The target is the core-binding domain of the XerD-like tyrosine recombinase from Lactococcus lactis subsp. lactis: MKLPNEIDEYLASRNFSENTRSNYHYDLVSLQAFFEDKSLTTENLELYKIQISNLSPAAQRRKISSANQYLLFLY

The starting binder is a nanobody: EVQLVESGGGLVQPGGSLRLSCAASGFGAIAFAMAWFRQAPGKEREGVSGIRTDDGSTYYADSVKGRFTISSDNAKNTVYLQMNSLRPEDTAVYYCARARPFATNILSPDEMYYWGKGTLVTVSS

Predicted starting complex, target first:
């Protein structure tokens, strides 16, 4: 199952500050690109975590937090 | 809206068996981890067993290994907990829960996003 692209809808549904909205948009575009041709499986979720593993711990936490919130919005 | 409905609890003698069911509704076709937790009176909620429904990976607390078996029927969006060789210390309210997509430890209550209302299991002679 391919990941639907509802990033703009998700961000419009939340009361984020302008900076948070911009950071989350950037994170979620990256998430969307990673799952463009991949199913949402345990294996692929782990591969995403590996792909971001070279970032700072704070950046990793931000990307995982935004990804969790967005995926729960979609599903 | 996601809803989790547990059933199958009841009163059973030590050494007996029960099968709990957790019917899930309102979520899309995505693999999620599901888990059973339990809470006895005066104790904290603890993880019992979990399953990743996409690859079938299962997880068990040490206290239930060999006695409990978790399984899923993805066509019915239902997760089961077969509880054998029940002991009085298994007495608790049992909760079904759904983990966040990127959860690492699916037996940790902090990683759960949705909770069922619980079903009571009493093991007593």
């Amino acid at each position: 199952m391919k990941l639907p692209n509802e990033i703009d809808e998700y961000l419009a549904s939340r009361n984020f500050s302008e900076n948070t909205r911009s950071n989350y948009h950037y994170d979620l575009v990256s998430l969307q690109a990673f799952f463009e041709d991949k199913s949402l499986t345990t294996e692929n979720l782990e591969l995403y975590k590996i792909q971001i593993s070279n970032l700072s711990p704070a950046a990793q936490r931000r990307k995982i937090s935004s990804a969790n919130q967005y995926l729960l919005f979609l599903y | 809206e996601v809803q989790l409905v547990e059933s199958g609890g009841g009163l059973v003698q030590p050494g007996g068996s029960l099968r709990l069911s957790c019917a899930a509704s309102g979520f899309g076709a995505i693999a999620f981890a599901m888990a059973w937790f339990r809470q006895a009176p005066g104790k904290e909620r603890e993880g019992v067993s979990g399953i990743r429904t996409d690859d079938g990976s299962t997880y068990y607390a040490d206290s239930v290994k060999g006695r409990f078996t978790i399984s899923s029927d993805n066509a019915k969006n239902t997760v089961y907990l077969q509880m054998n060789s029940l002991r009085p210390e298994d007495t608790a309210v049992y909760y079904c829960a759904r983990a966040r997509p990127f959860a690492t430890n699916i037996l940790s209550p902090d990683e759960m996003y949705y909770w069922g209302k619980g079903t009571l299991v009493t093991v007593s002679s």

The site combines target helix residues, including Thr42, Leu45, Lys49, Asn68 and Leu72, with loop residues Leu40, Thr41 and Tyr75. All mutations are in the binder, whose binding loops are CDR1, CDR2 and CDR3. Numbering runs sequentially along each chain, without an antibody scheme. Every structure and binding change here is computed, not measured.

## Step 1: All three loops

Ala31 grazes target Leu40, Arg52 and Asp54 contact target Thr42, and Phe102 lies against target Leu45, Tyr48, Lys49, Ile64, Ala67, Asn68 and Leu71. Do Ala31Ile, Arg52Ser, Asp54Tyr and Phe102Leu together favour or disfavour binding?

Result: They disfavour predicted binding. Tyr54 trades the Thr42 hydrogen bonds for one to target Glu43, Ser52 disengages, and Leu102 misses Tyr48 and Leu71. Any of these losses could contribute.

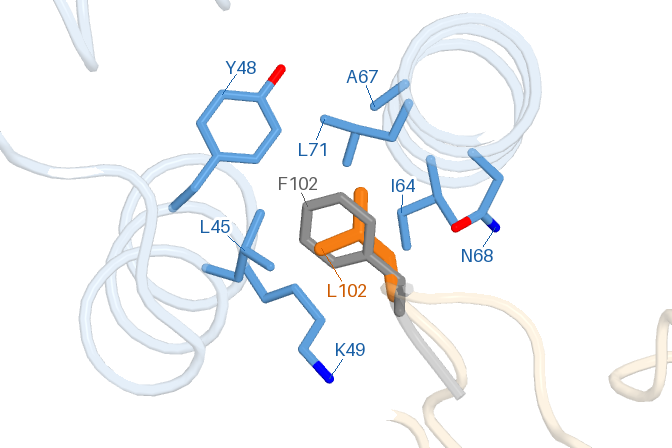
Phe102Leu near target Leu45, Tyr48 and Asn68, with the old side chain gray, the new orange and target residues blue. Throughout, dashed lines are the polar contacts of just the one model drawn; the text follows the consensus of the predictions, so the two can differ.

## Step 2: Position 113

Tyr113 in CDR3 rests on target Leu72. True or false: Tyr113His binds less tightly than the baseline?

Result: False; it is predicted to bind more tightly and becomes the baseline. His113 keeps Leu72, Arg98 gains a hydrogen bond to target Tyr75's backbone, and Arg100 meets target Asn68. The smaller ring may let CDR3 settle closer.

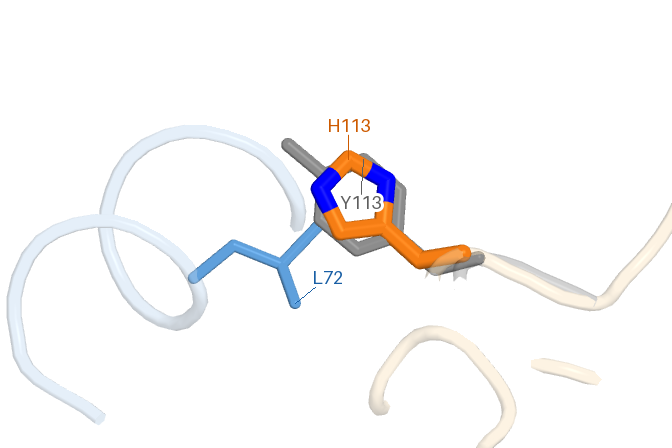
Tyr113His beside target Leu72.

## Step 3: Positions 52 and 102

Arg52 in CDR2 touches target Thr42, while Phe102 in CDR3 covers the helical patch around target Leu45. How do Arg52Asn and Phe102Met affect the bound state?

Result: The modelled complex is greatly destabilised. The short Asn52 scarcely reaches Thr42, and Met102 misses target Ala67, so reduced packing is a plausible cause.

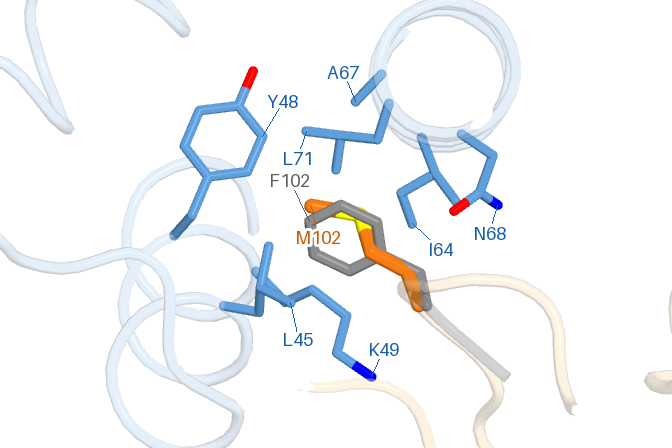
Phe102Met among target Leu45, Ile64 and Ala67.

## Step 4: Position 102

Phe102 also hydrogen-bonds through its backbone to target Asn68. Would ordering Phe102Met alone give us a better binder?

Result: No, a worse one is predicted. Met102 keeps the patch, and its backbone and Thr104 gain hydrogen bonds to target Lys49, while Ala31 loses target Thr41. These contacts do not clearly explain the decline.

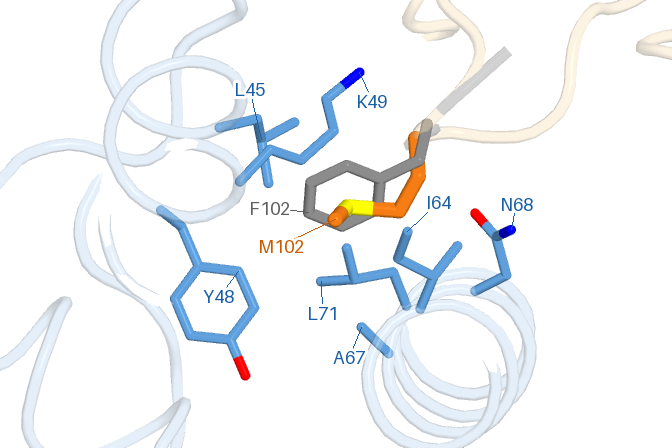
Phe102Met beside target Lys49 and Asn68.

## Step 5: Positions 31, 32, 52 and 101

Ala31 contacts target Leu40 and Thr41, Phe32 target Tyr75, Arg52 target Thr42, and Pro101 target Asn68, Leu71 and Leu72. Good or bad for binding: Ala31Tyr, Phe32Trp, Arg52Asn and Pro101Leu?

Result: Very bad, by prediction. The binder cannot be placed reliably, so there are no new contacts to interpret. Three enlarged side chains may crowd the interface.

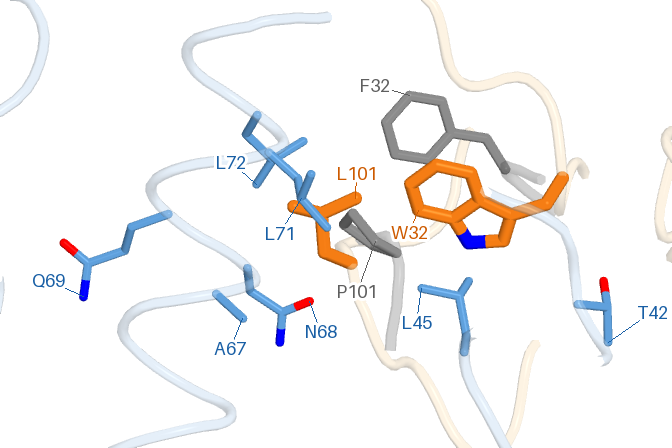
Pro101Leu and Phe32Trp laid onto the earlier pose, near target Leu45, Leu71 and Leu72.

## Step 6: Positions 28, 52, 100 and 102

Gly28 has no stable contact, Arg52 touches target Thr42, Arg100 touches target Asn68, and Phe102 covers the helical patch. Do Gly28Ser, Arg52Lys, Arg100Leu and Phe102Met favour binding?

Result: They favour predicted binding, and all four enter the baseline. Lys52 and Leu100 keep the old partners, Ser28 forms a backbone-to-backbone hydrogen bond with target Tyr75, and Phe32 gains target Leu40 and Leu45. Thr104 and Met102's backbone bond to target Lys49. Together these gains may outweigh Ala31's loss of target Thr41.

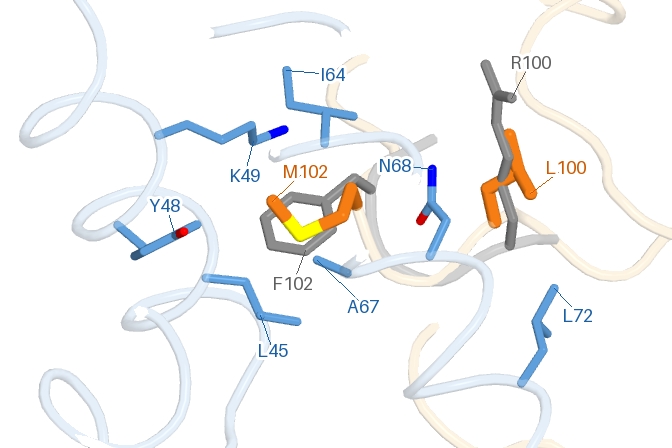
Phe102Met and Arg100Leu near target Lys49, Asn68 and Leu72.

## Step 7: Positions 100 and 101

Leu100 lies against target Asn68, and Pro101 against target Leu71 and Leu72. True or false: Leu100Tyr with Pro101Asn weakens binding?

Result: True; predicted binding is far weaker, and no dependable pose emerges. Proline may supply both nonpolar contact and loop rigidity, although the bulky tyrosine could also be responsible.

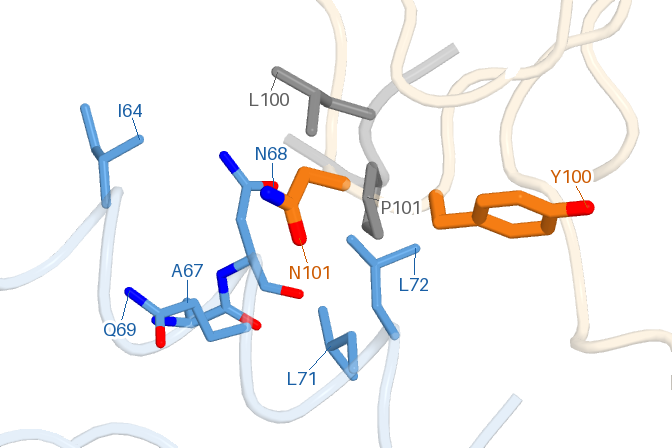
Pro101Asn and Leu100Tyr laid onto the earlier pose, near target Asn68, Leu71 and Leu72.

## Step 8: Position 102

Met102 covers the helical patch, its backbone bonded to target Lys49 and Asn68. What does the reversal Met102Phe do to the bound state?

Result: It destabilises the modelled complex. Phe102 adds target Leu71 but loses the Lys49 hydrogen bond. Since step 4 prefers phenylalanine, flexible methionine seems to pay off only alongside other mutations from step 6.

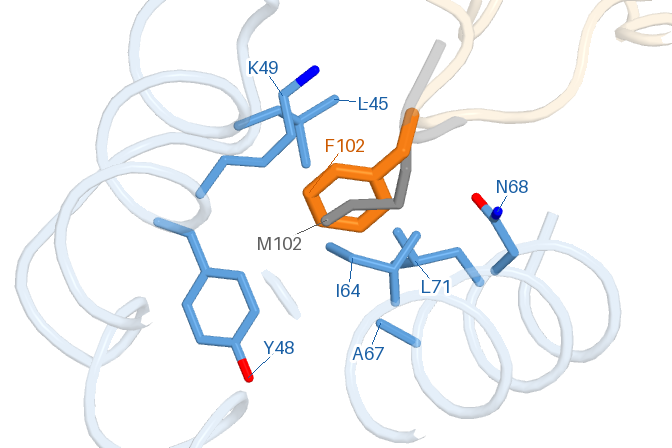
Met102Phe near target Lys49, Asn68 and Leu71.

## Step 9: Positions 30, 52, 54 and 102

Ile30 now lacks a lasting contact, Lys52 and Asp54 hold target Thr42, and Met102 covers the patch. Would ordering Ile30Phe, Lys52Asp, Asp54Arg and Met102Phe improve our binder?

Result: No, a much worse binder is expected. Asp52 and Arg54 both hydrogen-bond to Thr42, but the bond to its backbone disappears, as does position 102's bond to target Lys49. Phe30 adds no contact, and Phe32 loses target Leu40 and Leu45. The cost may be shared.

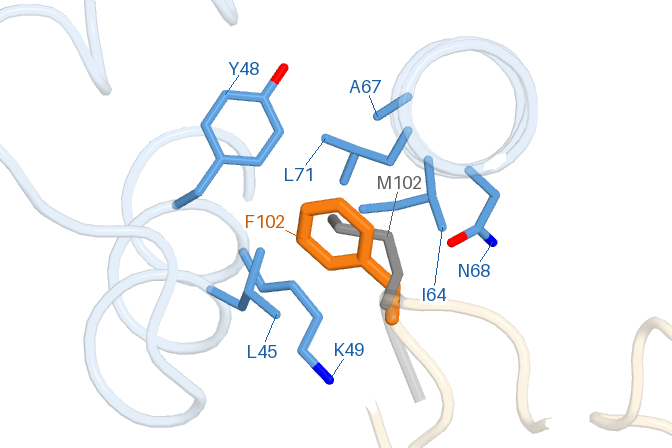
Met102Phe among target Leu45, Tyr48 and Lys49.

## Step 10: Positions 27 and 106

Phe27 in CDR1 only brushes target Tyr75, and Ile106 in CDR3 has no regular partner. Good or bad for binding: Phe27Tyr with Ile106Leu?

Result: Good, in the prediction, and both join the baseline. Tyr27 settles against Tyr75, while Leu106 remains unengaged. Aromatic packing is a plausible reason, though neither mutation is tested alone.

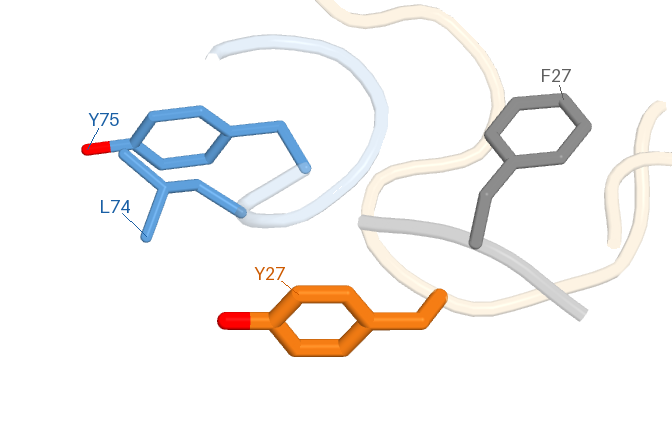
Phe27Tyr beside target Leu74 and Tyr75.

## Step 11: Positions 28 and 54

Ser28 rests on target Tyr75, and Asp54 hydrogen-bonds to the side chain and backbone of target Thr42. Do Ser28Ile and Asp54Gln favour or disfavour binding?

Result: They strongly disfavour predicted binding. Ile28 leaves Tyr75, and Gln54 shifts onto target Thr41, keeping only the bond to Thr42's backbone. Lys52 loses Thr42, and Thr104 loses a bond to target Glu46. A short carboxylate probably fits Thr42 better than a longer amide.

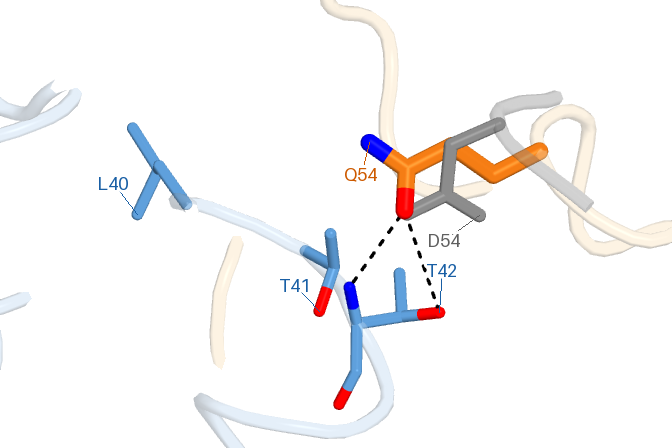
Asp54Gln near target Leu40, Thr41 and Thr42.

## Step 12: Positions 28 and 114

Ser28 contacts target Tyr75, while Tyr114 in CDR3 skims target Leu72. True or false: Ser28Gly with Tyr114Arg binds less tightly?

Result: False; predicted binding is roughly equal, and the baseline stays. Gly28 grazes Tyr75 and Arg114 has no stable partner, suggesting that these edge contacts contribute little.

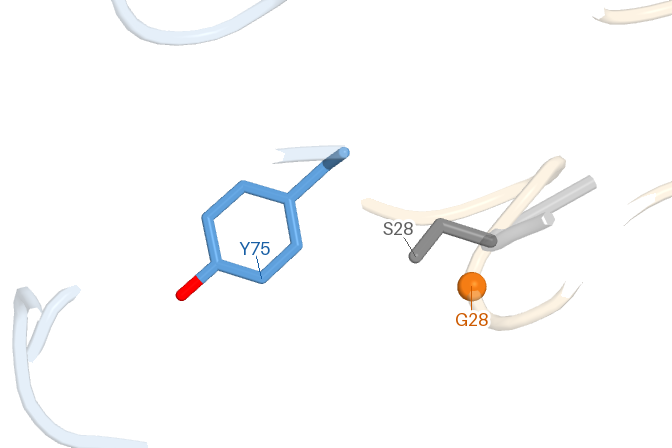
Ser28Gly beside target Tyr75.

## Step 13: Positions 28, 102, 104 and 113

Ser28 meets target Tyr75, Met102 the patch, and His113 target Leu72, while Thr104 hydrogen-bonds to target Glu46 and Lys49. How do Ser28Gly, Met102Phe, Thr104Ile and His113Lys affect the bound state?

Result: The modelled complex is greatly destabilised. Lys113 keeps Leu72, but Gly28 hardly reaches Tyr75 and Phe32 loses target Thr42. Ile104, lacking a hydroxyl, forfeits threonine's hydrogen bonds, and Phe102 drops the bond to Lys49. These polar losses likely contribute.

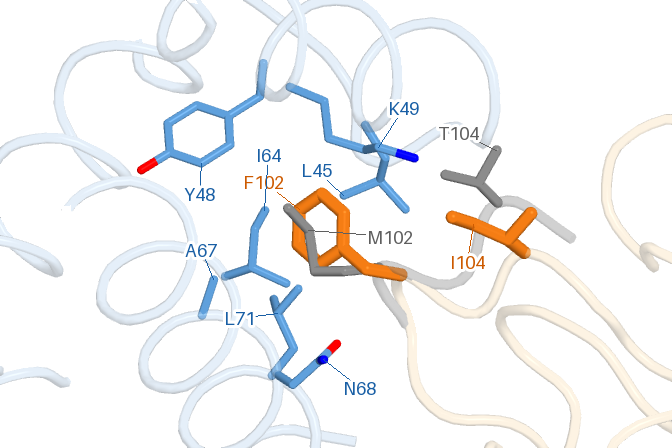
Met102Phe and Thr104Ile near target Tyr48, Lys49 and Asn68.

## Step 14: Position 32

Phe32 in CDR1 nestles among target Leu40, Thr42, Leu45 and Tyr75. Would ordering Phe32Gly give us a better binder?

Result: No, a far worse one is predicted. Gly32 keeps none of these contacts, and the bonds from Arg98 to target Tyr75 and Thr104 to target Glu46 vanish. The ring appears to steady the wider interface.

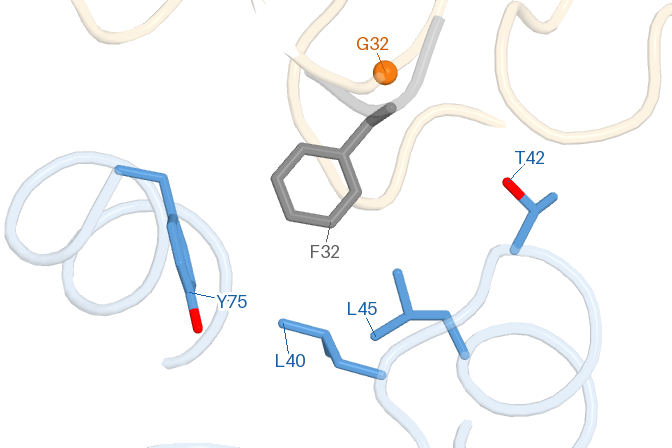
Phe32Gly among target Leu40, Thr42, Leu45 and Tyr75.

## Step 15: Position 103

Ala103 in CDR3 lightly touches target Glu46 and Lys49. Good or bad for binding: Ala103Thr?

Result: Bad, by prediction. Thr103's backbone bonds to Lys49, but Met102 loses its own Lys49 bond and its contact with target Ala67, and Thr104 loses Glu46. The branched side chain may displace its neighbours.

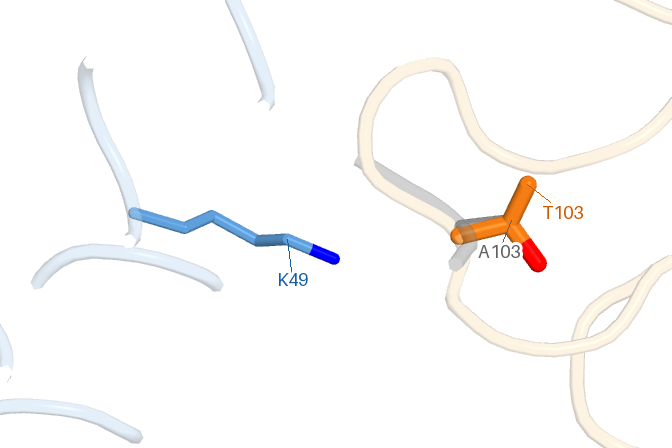
Ala103Thr beside target Lys49.

## Step 16: Position 32

Phe32 occupies a largely nonpolar surface formed by target Leu40, Thr42, Leu45 and Tyr75. Does Phe32Gln favour or disfavour binding?

Result: It strongly disfavours predicted binding. Gln32 merely grazes Thr42, and the same Arg98 and Thr104 bonds break as in step 14. Ala29 gains target Met1, and Ile30 gains Leu40 and Tyr75, without compensating. A polar amide seems a poor substitute for the ring.

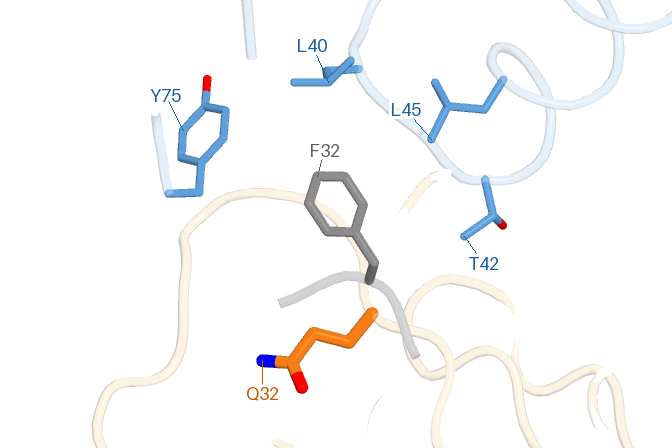
Phe32Gln among target Leu40, Thr42, Leu45 and Tyr75.

## Step 17: Positions 27, 54, 101 and 104

Tyr27 contacts target Tyr75, and Pro101 target Asn68, Leu71 and Leu72. Asp54 bonds to target Thr42, and Thr104 to target Glu46 and Lys49. True or false: Tyr27Ile, Asp54Leu, Pro101Tyr and Thr104Val together weaken binding?

Result: True; predicted binding is much weaker, and the pose is uncertain. Removing hydrogen-bonding groups or replacing proline could be responsible.

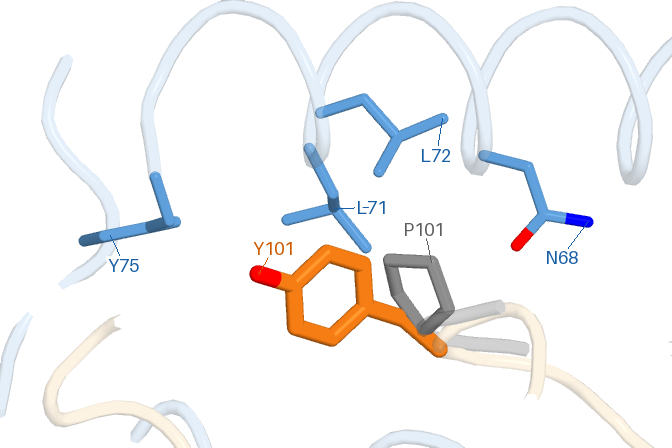
Pro101Tyr near target Asn68, Leu71, Leu72 and Tyr75.

## Step 18: Position 28

Ser28 in CDR1 lies against target Tyr75. How does Ser28Ile alone affect the bound state?

Result: The modelled complex is destabilised. Ile28 still touches Tyr75, so the contacts leave this unexplained. Since glycine appears tolerated in step 12, this position may prefer a small residue.

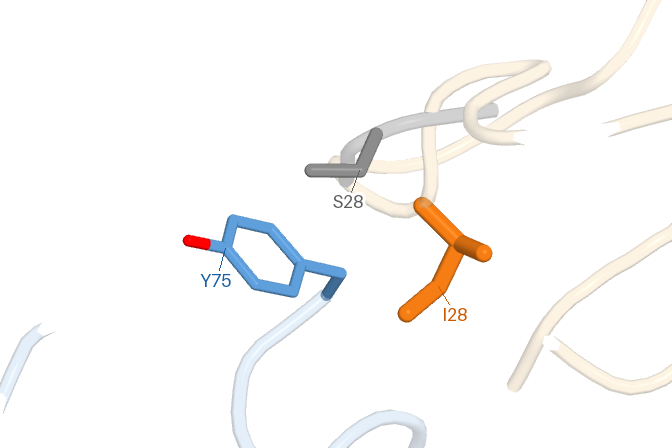
Ser28Ile beside target Tyr75.

## What this target wants

The best design is the baseline from step 10, predicted to bind far better than the start. It carries Phe27Tyr, Gly28Ser, Arg52Lys, Arg100Leu, Phe102Met, Ile106Leu and Tyr113His: EVQLVESGGGLVQPGGSLRLSCAASGYSAIAFAMAWFRQAPGKEREGVSGIKTDDGSTYYADSVKGRFTISSDNAKNTVYLQMNSLRPEDTAVYYCARALPMATNLLSPDEMHYWGKGTLVTVSS

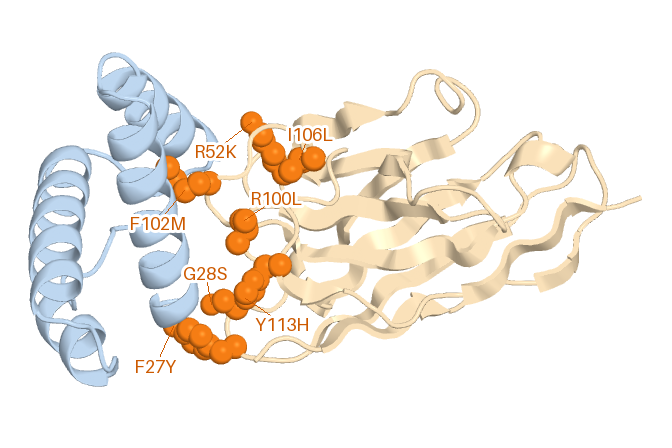
The final complex, with the target pale blue, the binder pale orange and side chains that differ from the start as orange spheres.

The predictions favour a nonpolar core: aromatic Phe32 among target Leu40, Leu45 and Tyr75, Pro101 on target Leu71 and Leu72, and a large hydrophobic residue at 102 across the helical patch. Methionine is preferred there in the later background, phenylalanine in the earlier.

Around that core, they favour short hydrogen-bonding side chains: Asp54 for target Thr42, and Thr104 for target Glu46 and Lys49. At the rim, histidine outperforms tyrosine at 113. Tyr27, Lys52 and Leu100 add packing, though their individual value is untested.

The predictions argue against glycine or glutamine at 32, isoleucine at 28 and threonine at 103. Every variant replacing Asp54, Pro101 or Thr104 also fares worse, although always alongside other mutations, so the case for keeping them is suggestive rather than conclusive.